# Mutating a minibinder against holo-[acyl-carrier-protein] synthase

The target was holo-[acyl-carrier-protein] synthase from Bacillota.

Target sequence: MYIGTDIIEIQRFEKLTAYESGLCRIFTKQELELTKDLSYAKKLETLAGKFAGKEATVKALGTGFDRNISFKDIEILKNEKGKPILNLHNKAKELSDELAISEYNISISHCSNYAIAMVILT

Starting binder: NIIRDIVLRLYLLMPEDDSEDDEEAIMSEFRKLLEAEVDDKEEREEILKEFEKVVKEVRKKNPGSSSLEEIVESVAIEFIASR

In silico complex, binder last:
């Protein structure tokens, strides 16, 4: 069982992503598409939550220098009930398989100022 | 964590680049961002040494034709994972 948590300040996340080109380096097209109809404030909260989820996943996997995992290899979408669903791709998927992980669980919460994510890989 | 934040900013602001002198380019840009965030010279030098060490380790472990963007992303992820 592998566990990672992350908390981020949404205002600091906003500063980091002030240049829109940076969003496509962190988020997949599908992740960004899910935010297209949201207000700026809701888009920011949603993306901050996903970024916290990506960082929590990195911490749970415990990556080393030789893994070449990308932020976009850690994809957080939603099921039909709106629950976040964690998908691993490419090098992140390969590491997951090496660790004998078969189940990905994620929970994301936020308030006006902070987003928190918890990832459990079993 | 100041190093993680600076490395992430470096990654997010990078232009597309296929320069063969990528370690020097990475170090130069990181130094500029670091000088904007940290006033203390000794603290800057410690941070620079730590960053340079991780860049060299990432490059050594990924000897192929990794782009500058891929190297910086891997460095950012390592600083996230090592916490």
């Amino acid at each position: 069982m592998y566990i990672g948590t992350d908390i981020i300040e949404i205002q600091r996340f906003e500063k980091l992503t002030a240049y829109e080109s940076g969003l496509c380096r962190i988020f997949t097209k599908q992740e960004l598409e899910l935010t297209k109809d949201l207000s700026y404030a809701k888009k920011l909260e949603t993306l901050a939550g996903k970024f916290a989820g990506k960082e929590a996943t990195v911490k749970a996997l415990g990556t080393g220098f030789d893994r070449n995992i990308s932020f976009k290899d850690i994809e957080i979408l939603k099921n039909e009930k709106g629950k976040p669903i964690l998908n691993l791709h490419n090098k992140a998927k390969e590491l997951s398989d090496e660790l004998a992980i078969s189940e990905y669980n994620i929970s994301i919460s936020h308030c006006s100022n902070y987003a928190i994510a918890m990832v459990i890989l079993t | 964590n100041i190093i993680r934040d600076i490395v992430l900013r470096l990654y997010l602001l990078m232009p597309e680049d296929d320069s063969e002198d990528d370690e020097e380019a990475i170090m130069s840009e990181f130094r500029k961002l670091l000088e904007a965030e940290v006033d203390d010279k000794e603290e800057r030098e410690e941070i620079l040494k730590e960053f340079e060490k991780v860049v060299k380790e990432v490059r050594k472990k990924n000897p192929g034709s990794s782009s500058l963007e891929e190297i910086v992303e891997s460095v950012a992820i390592e600083f996230i994972a090592s916490r």

Every structure here was computed, and every change in binding is a prediction rather than a measurement.

## Leu13 to Gln and Lys61 to Glu

Our first candidate came out ahead of the starting binder in the prediction. In helix 1, Leu13 had rested against the target's Tyr19, which glutamine only grazed. In helix 3, Glu61 kept the lysine's contacts with target Phe65 and Asp66, while placing like charges close together. These contacts did not explain the gain, although binder Leu12 added a backbone hydrogen bond to target Arg25. This became the parent, the design on which further mutations were made.

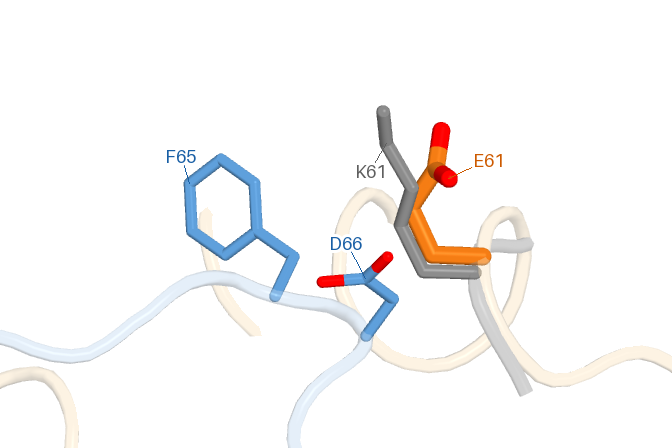
Lys61 to Glu beside target Phe65 and Asp66, with the old side chain gray, the new one orange and target residues blue. Throughout, dashed lines are the polar contacts of just the one model drawn; the discussion ignores those that don't recur across predictions.

## Arg4 to Ile and Ser65 to Ile

This pair was computed to be favorable. Arg4, in helix 1, gave up salt bridges to target Asp6 and Glu55, and isoleucine merely brushed Glu55. In a binder loop, Ser65 had lacked a steady partner, whereas Ile65 lay against target Asn68. The added packing may have outweighed the lost charge pairs. Both mutations were carried forward.

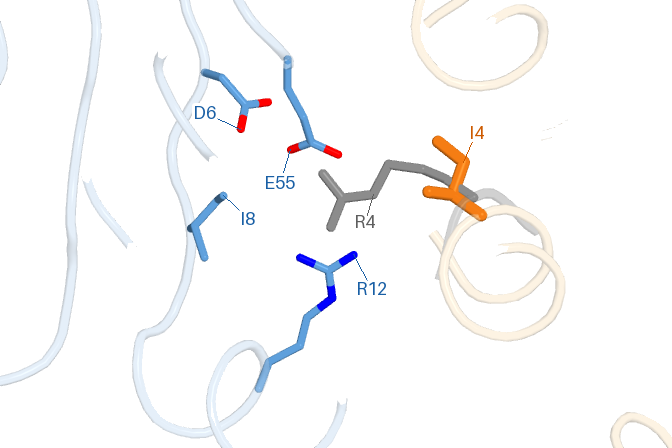
Arg4 to Ile, with target Asp6, Ile8, Arg12 and Glu55.

## Gln13 to Leu and Ile77 to Leu

Here the candidate came out far behind in the prediction, and the binder sat differently. Ile77, in helix 4, had nestled among target Val58, Thr63, Ile69 and Phe71; leucine instead met Lys15 and Tyr19. Binder residue 13 moved from Tyr19 to the target's Phe51 and Glu55. Since the starting design had accommodated Leu13, the altered branching at 77 was a plausible culprit, though not an isolated one. We kept the parent.

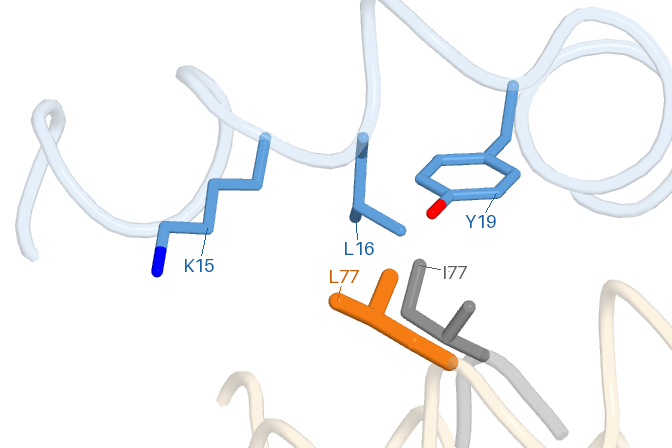
Ile77 to Leu near target Lys15, Leu16 and Tyr19, with the old binder overlaid on the new pose.

## Glu73 to Asp and Glu78 to Ser

Shortening these helix 4 side chains was predicted to be strongly deleterious. Glu73 had hydrogen-bonded to target Ser70 and the backbone of Phe71, while aspartate scarcely reached that loop. Ser78 still touched target Phe65 but lost the glutamate's hydrogen bonds to Thr63 and Gly64. Insufficient reach probably hurt, and the parent stayed.

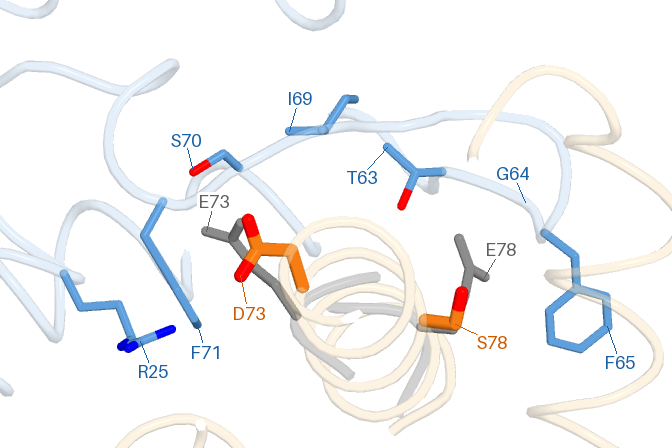
Glu73 to Asp and Glu78 to Ser, with target Arg25, Thr63 to Phe65, and Ile69 to Phe71.

## Arg9 to Phe and Glu69 to Asp

These mutations were predicted to be roughly neutral. In helix 1, phenylalanine leaned on target Leu16 just as arginine had. In helix 4, aspartate preserved the salt bridge to target Arg25, though without glutamate's packing. Similar partners were consistent with a similar result, and neither mutation was retained.

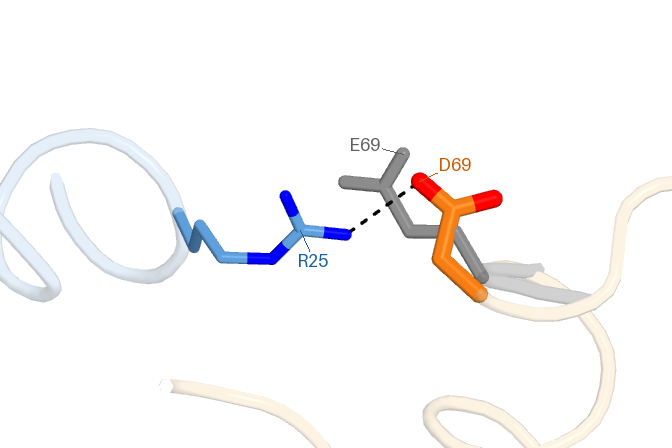
Glu69 to Asp beside target Arg25.

## Tyr11 to Arg and Val58 to Thr

The prediction put this candidate far behind, in a different pose. Tyr11, in helix 1, had lain against target Arg25 and Phe71 and hydrogen-bonded with Arg25. Arginine went instead to target Phe51 and formed a salt bridge with Glu55. In helix 3, threonine lost the valine's faint contact with target Phe65. Removing the aromatic ring may have unseated helix 1, so the parent stood.

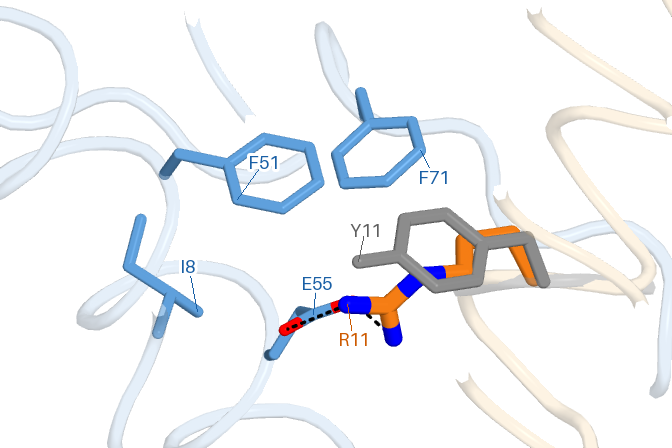
Tyr11 to Arg near target Ile8, Phe51, Glu55 and Phe71, with the old binder overlaid on the new pose.

## Gln13 to Leu and Glu57 to Asp

This combination was computed to be highly unfavorable. Leu13 again left target Tyr19 for Phe51 and Glu55. In helix 3, the shorter Asp57 lost contact with target Phe65, and binder Ile65 parted from target Asn68. Leu13 had now featured in repeated setbacks, suggesting that it suited this parent less than the starting design, but it was never tested alone. We kept neither mutation.

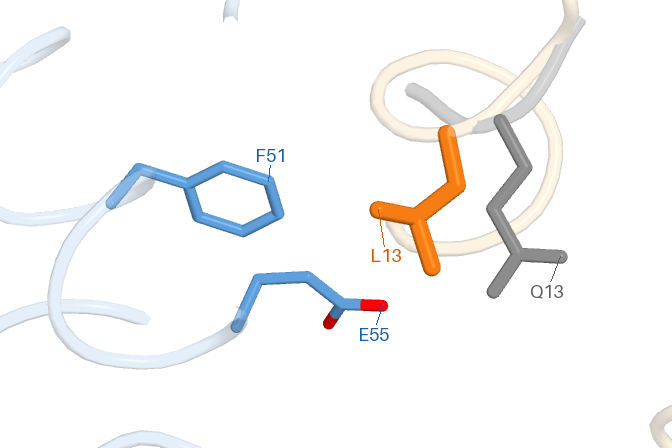
Gln13 to Leu near target Phe51 and Glu55, with the old binder overlaid on the new pose.

## Glu69 to Leu and Glu78 to Ile

Making these helix 4 positions hydrophobic was predicted to be beneficial. Leu69 stayed against target Arg25 without the salt bridge, and binder Glu16, in a loop, now paired with that arginine. Ile78 gave up hydrogen bonds but still covered target Gly64 and Phe65. Binder Leu12 also gained a backbone hydrogen bond to target Ser21.

Nonpolar side chains cost less than charged ones to pull out of water, which may have helped. The result also suggested that the hydrogen bonds at 78 were dispensable, pointing toward Asp73 or serine's small size in the earlier setback. This candidate became the parent.

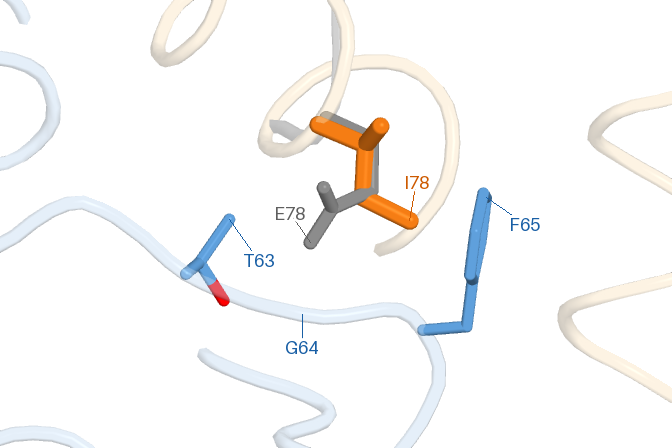
Glu78 to Ile, with target Thr63, Gly64 and Phe65.

## Leu8 to Asp and Ala76 to Val

These changes were predicted to be harmful. Leu8, in helix 1, had occupied a hydrophobic patch formed by target Leu16, Phe51 and Phe71. Aspartate lost both aromatic partners and brought its negative charge near target Glu55. Val76, in helix 4, made firmer contact with Phe71 than alanine had, apparently too little to compensate. The parent remained.

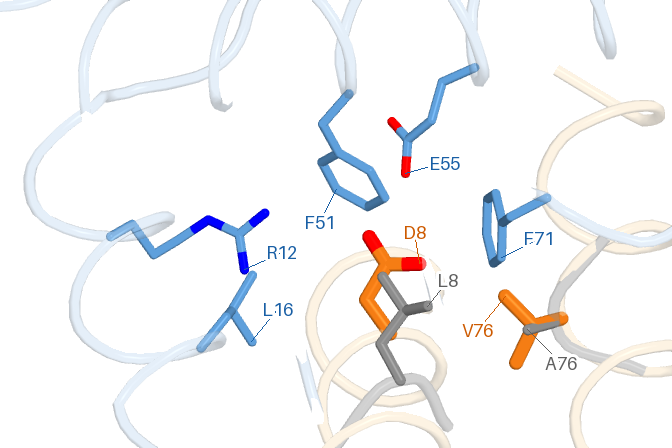
Leu8 to Asp and Ala76 to Val, with target Arg12, Leu16, Phe51, Glu55 and Phe71.

## Tyr11 to Phe and Ile77 to Phe

With these phenylalanines, the candidate fell behind in the prediction. Phe11 preserved the tyrosine's contacts with target Arg25 and Phe71. Phe77 still met target Val58, Ile69 and Phe71, and added Ser70. However, binder Leu12 lost its hydrogen bond to target Ser21, and binder Val54 left target Phe65. The bulkier residue at 77 may have nudged the interface. We set both aside.

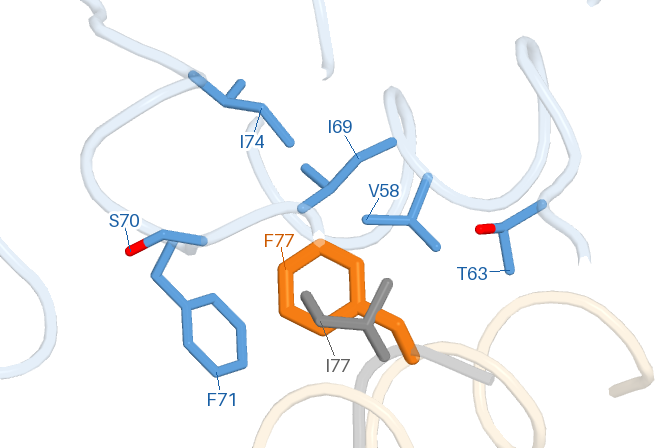
Ile77 to Phe, with target Val58, Thr63, Ile69, Ser70, Phe71 and Ile74.

## Tyr11 to Ile and Ala81 to Arg

This candidate was predicted to be severely deleterious, and the binder could not be placed reliably. Isoleucine removed the ring that had spanned target Arg25 and Phe71. Ala81, in helix 4, had sat against target Gly62, where a long, charged arginine might not fit. Either could have been responsible, and the parent was unchanged.

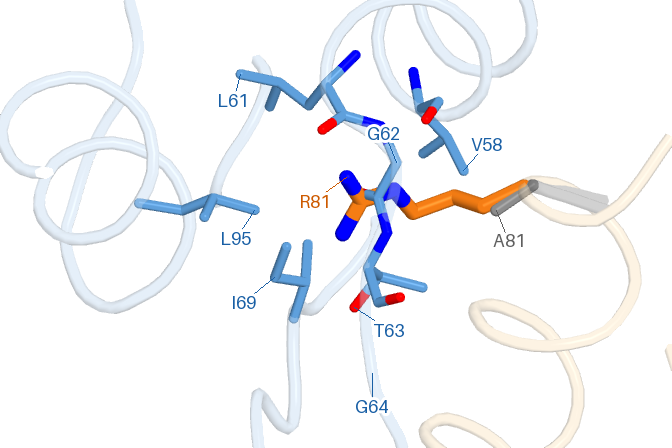
Ala81 to Arg, overlaid on the parent's pose, with target Val58, Leu61 to Gly64, Ile69 and Leu95.

## Gln13 to Phe and Ala81 to Ile

These larger side chains were computed to be unfavorable. Phe13 kept the contact with target Tyr19, and Ile81 extended beyond Gly62 to Val58 and Thr63. Meanwhile, binder Leu12 lost its hold on target Ser21 and Arg25, and binder Glu16 lost its salt bridge. Extra bulk seemed to win local contacts at a cost elsewhere, and we stayed with the parent.

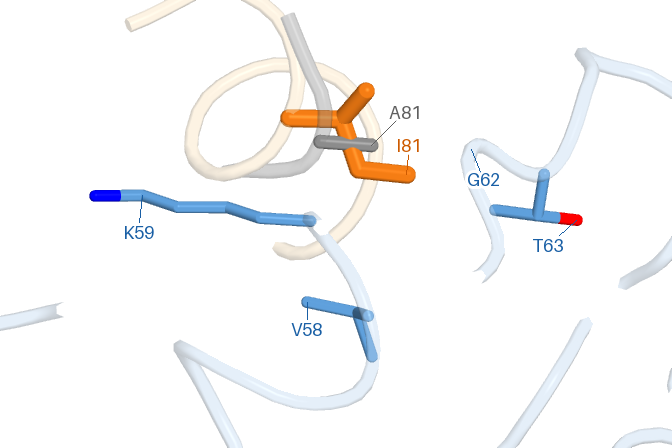
Ala81 to Ile, with target Val58, Lys59, Gly62 and Thr63.

## Glu70 to Arg and Glu73 to Trp

The prediction placed this helix 4 pair far behind. Residue 70 only skimmed target Asn68, before and after. Trp73 covered target Ile69, Ser70 and Phe71, but traded the glutamate's hydrogen bonds for one to the Ile69 backbone. Together with the aspartate candidate, this suggested that the target loop preferred both glutamate's length and its hydrogen-bond acceptors. Neither mutation went forward.

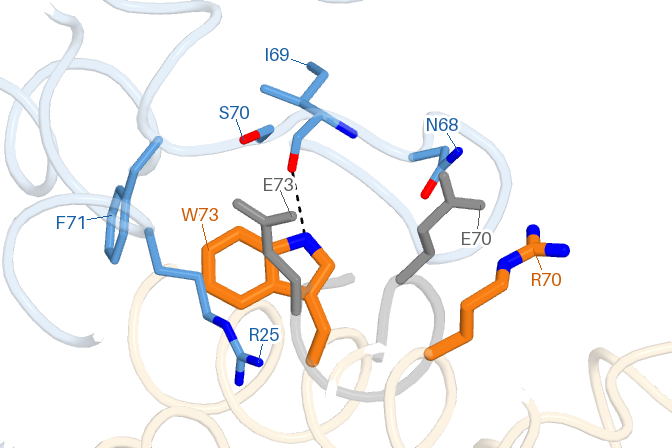
Glu73 to Trp and Glu70 to Arg, with target Arg25, Asn68, Ile69, Ser70 and Phe71.

## Leu8 to Phe and Tyr11 to Ala

These helix 1 mutations were predicted to be very harmful, and no trustworthy arrangement emerged. Both original residues had touched target Phe71. Phenylalanine may have crowded the leucine's patch, while alanine removed most of the side chain that had lain against target Arg25. The parent held.

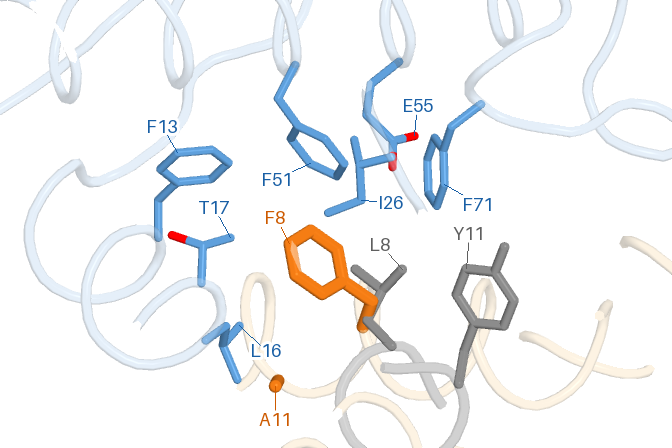
Leu8 to Phe and Tyr11 to Ala, with target Phe13, Leu16, Thr17, Ile26, Phe51, Glu55 and Phe71.

## Leu12 to Ala and Glu57 to Phe

This pair was computed to be strongly unfavorable, leaving the binder's position uncertain. Leu12, in helix 1, had fitted among target Leu16, Gly22, Arg25 and Ile26, a space that alanine probably could not fill. Phe57 replaced a side chain that had rested on target Phe65, and its share of the loss was unknown. We discarded both.

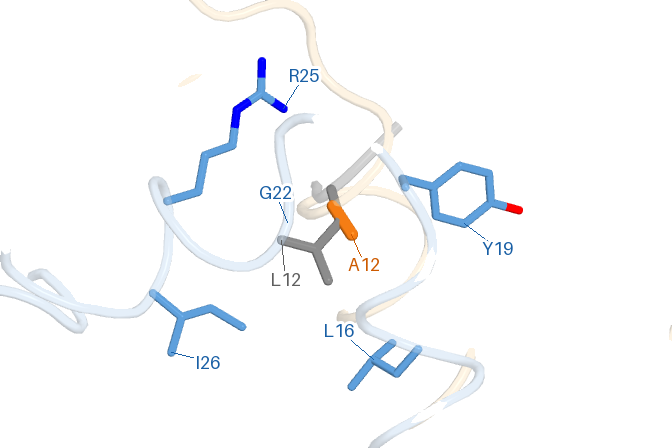
Leu12 to Ala, overlaid on the parent's pose, with target Leu16, Tyr19, Gly22, Arg25 and Ile26.

## Ile4 to Val and Tyr11 to Arg

This candidate came out far behind in the prediction, with the binder repositioned. Its residue 4 moved from the edge of target Glu55 to Arg25, while Arg11 again abandoned Arg25 and Phe71 for Phe51 and Glu55. The same relocation with a different accompanying mutation strengthened the case against Arg11. The parent was retained.

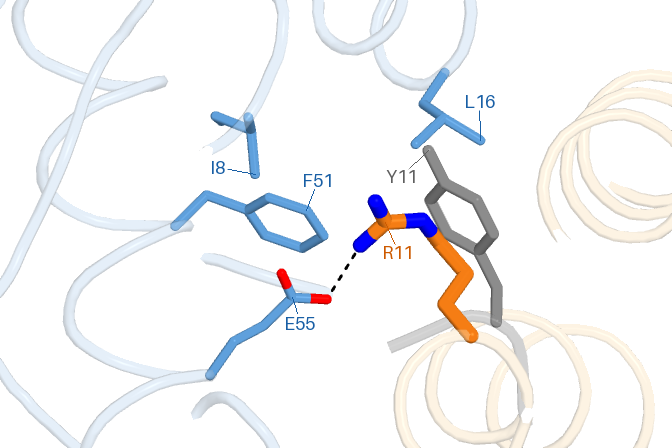
Tyr11 to Arg near target Ile8, Leu16, Phe51 and Glu55, with the old binder overlaid on the new pose.

## The resulting design and what the predictions favored

The best design combined Arg4 to Ile, Leu13 to Gln, Lys61 to Glu, Ser65 to Ile, Glu69 to Leu and Glu78 to Ile. It came out far ahead of the start in the prediction, with a confidently modelled interface.

Final binder: NIIIDIVLRLYLQMPEDDSEDDEEAIMSEFRKLLEAEVDDKEEREEILKEFEKVVKEVRKENPGISSLLEIVESVAIIFIASR

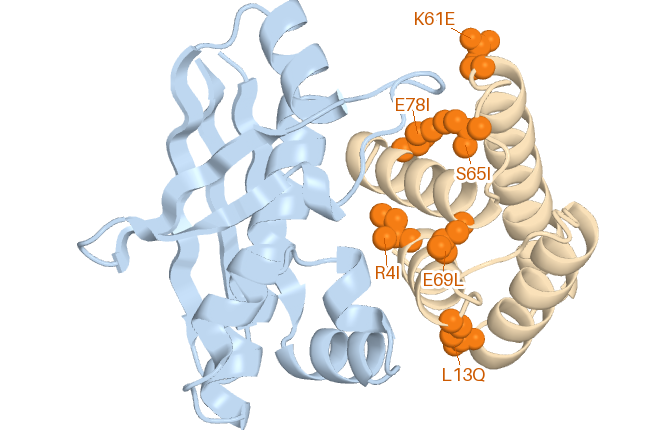
The final complex, with the target pale blue, the binder pale orange and side chains that differ from the start as orange spheres.

Because mutations came in pairs, preferences at single positions remained inferences. In the binder's helix 1, the predictions favored leucines at 8 and 12 against the target's hydrophobic surface around Leu16, Ile26 and Phe51, with Tyr11 spanning Arg25 and Phe71. In helix 4, they favored Glu73 hydrogen-bonding to target Ser70 and Phe71, a branched Ile77 beside Val58, and a small Ala81 against Gly62.

Around that core, the predictions favored the binder's nonpolar Ile65, Leu69 and Ile78 against target Asn68, Arg25 and Phe65, respectively, with binder Glu16 supplying a counter-charge for Arg25. They argued against an acid at binder position 8, losing the ring at 11, shrinking 12, swapping out the glutamate at 73, and adding bulk at 77 or 81.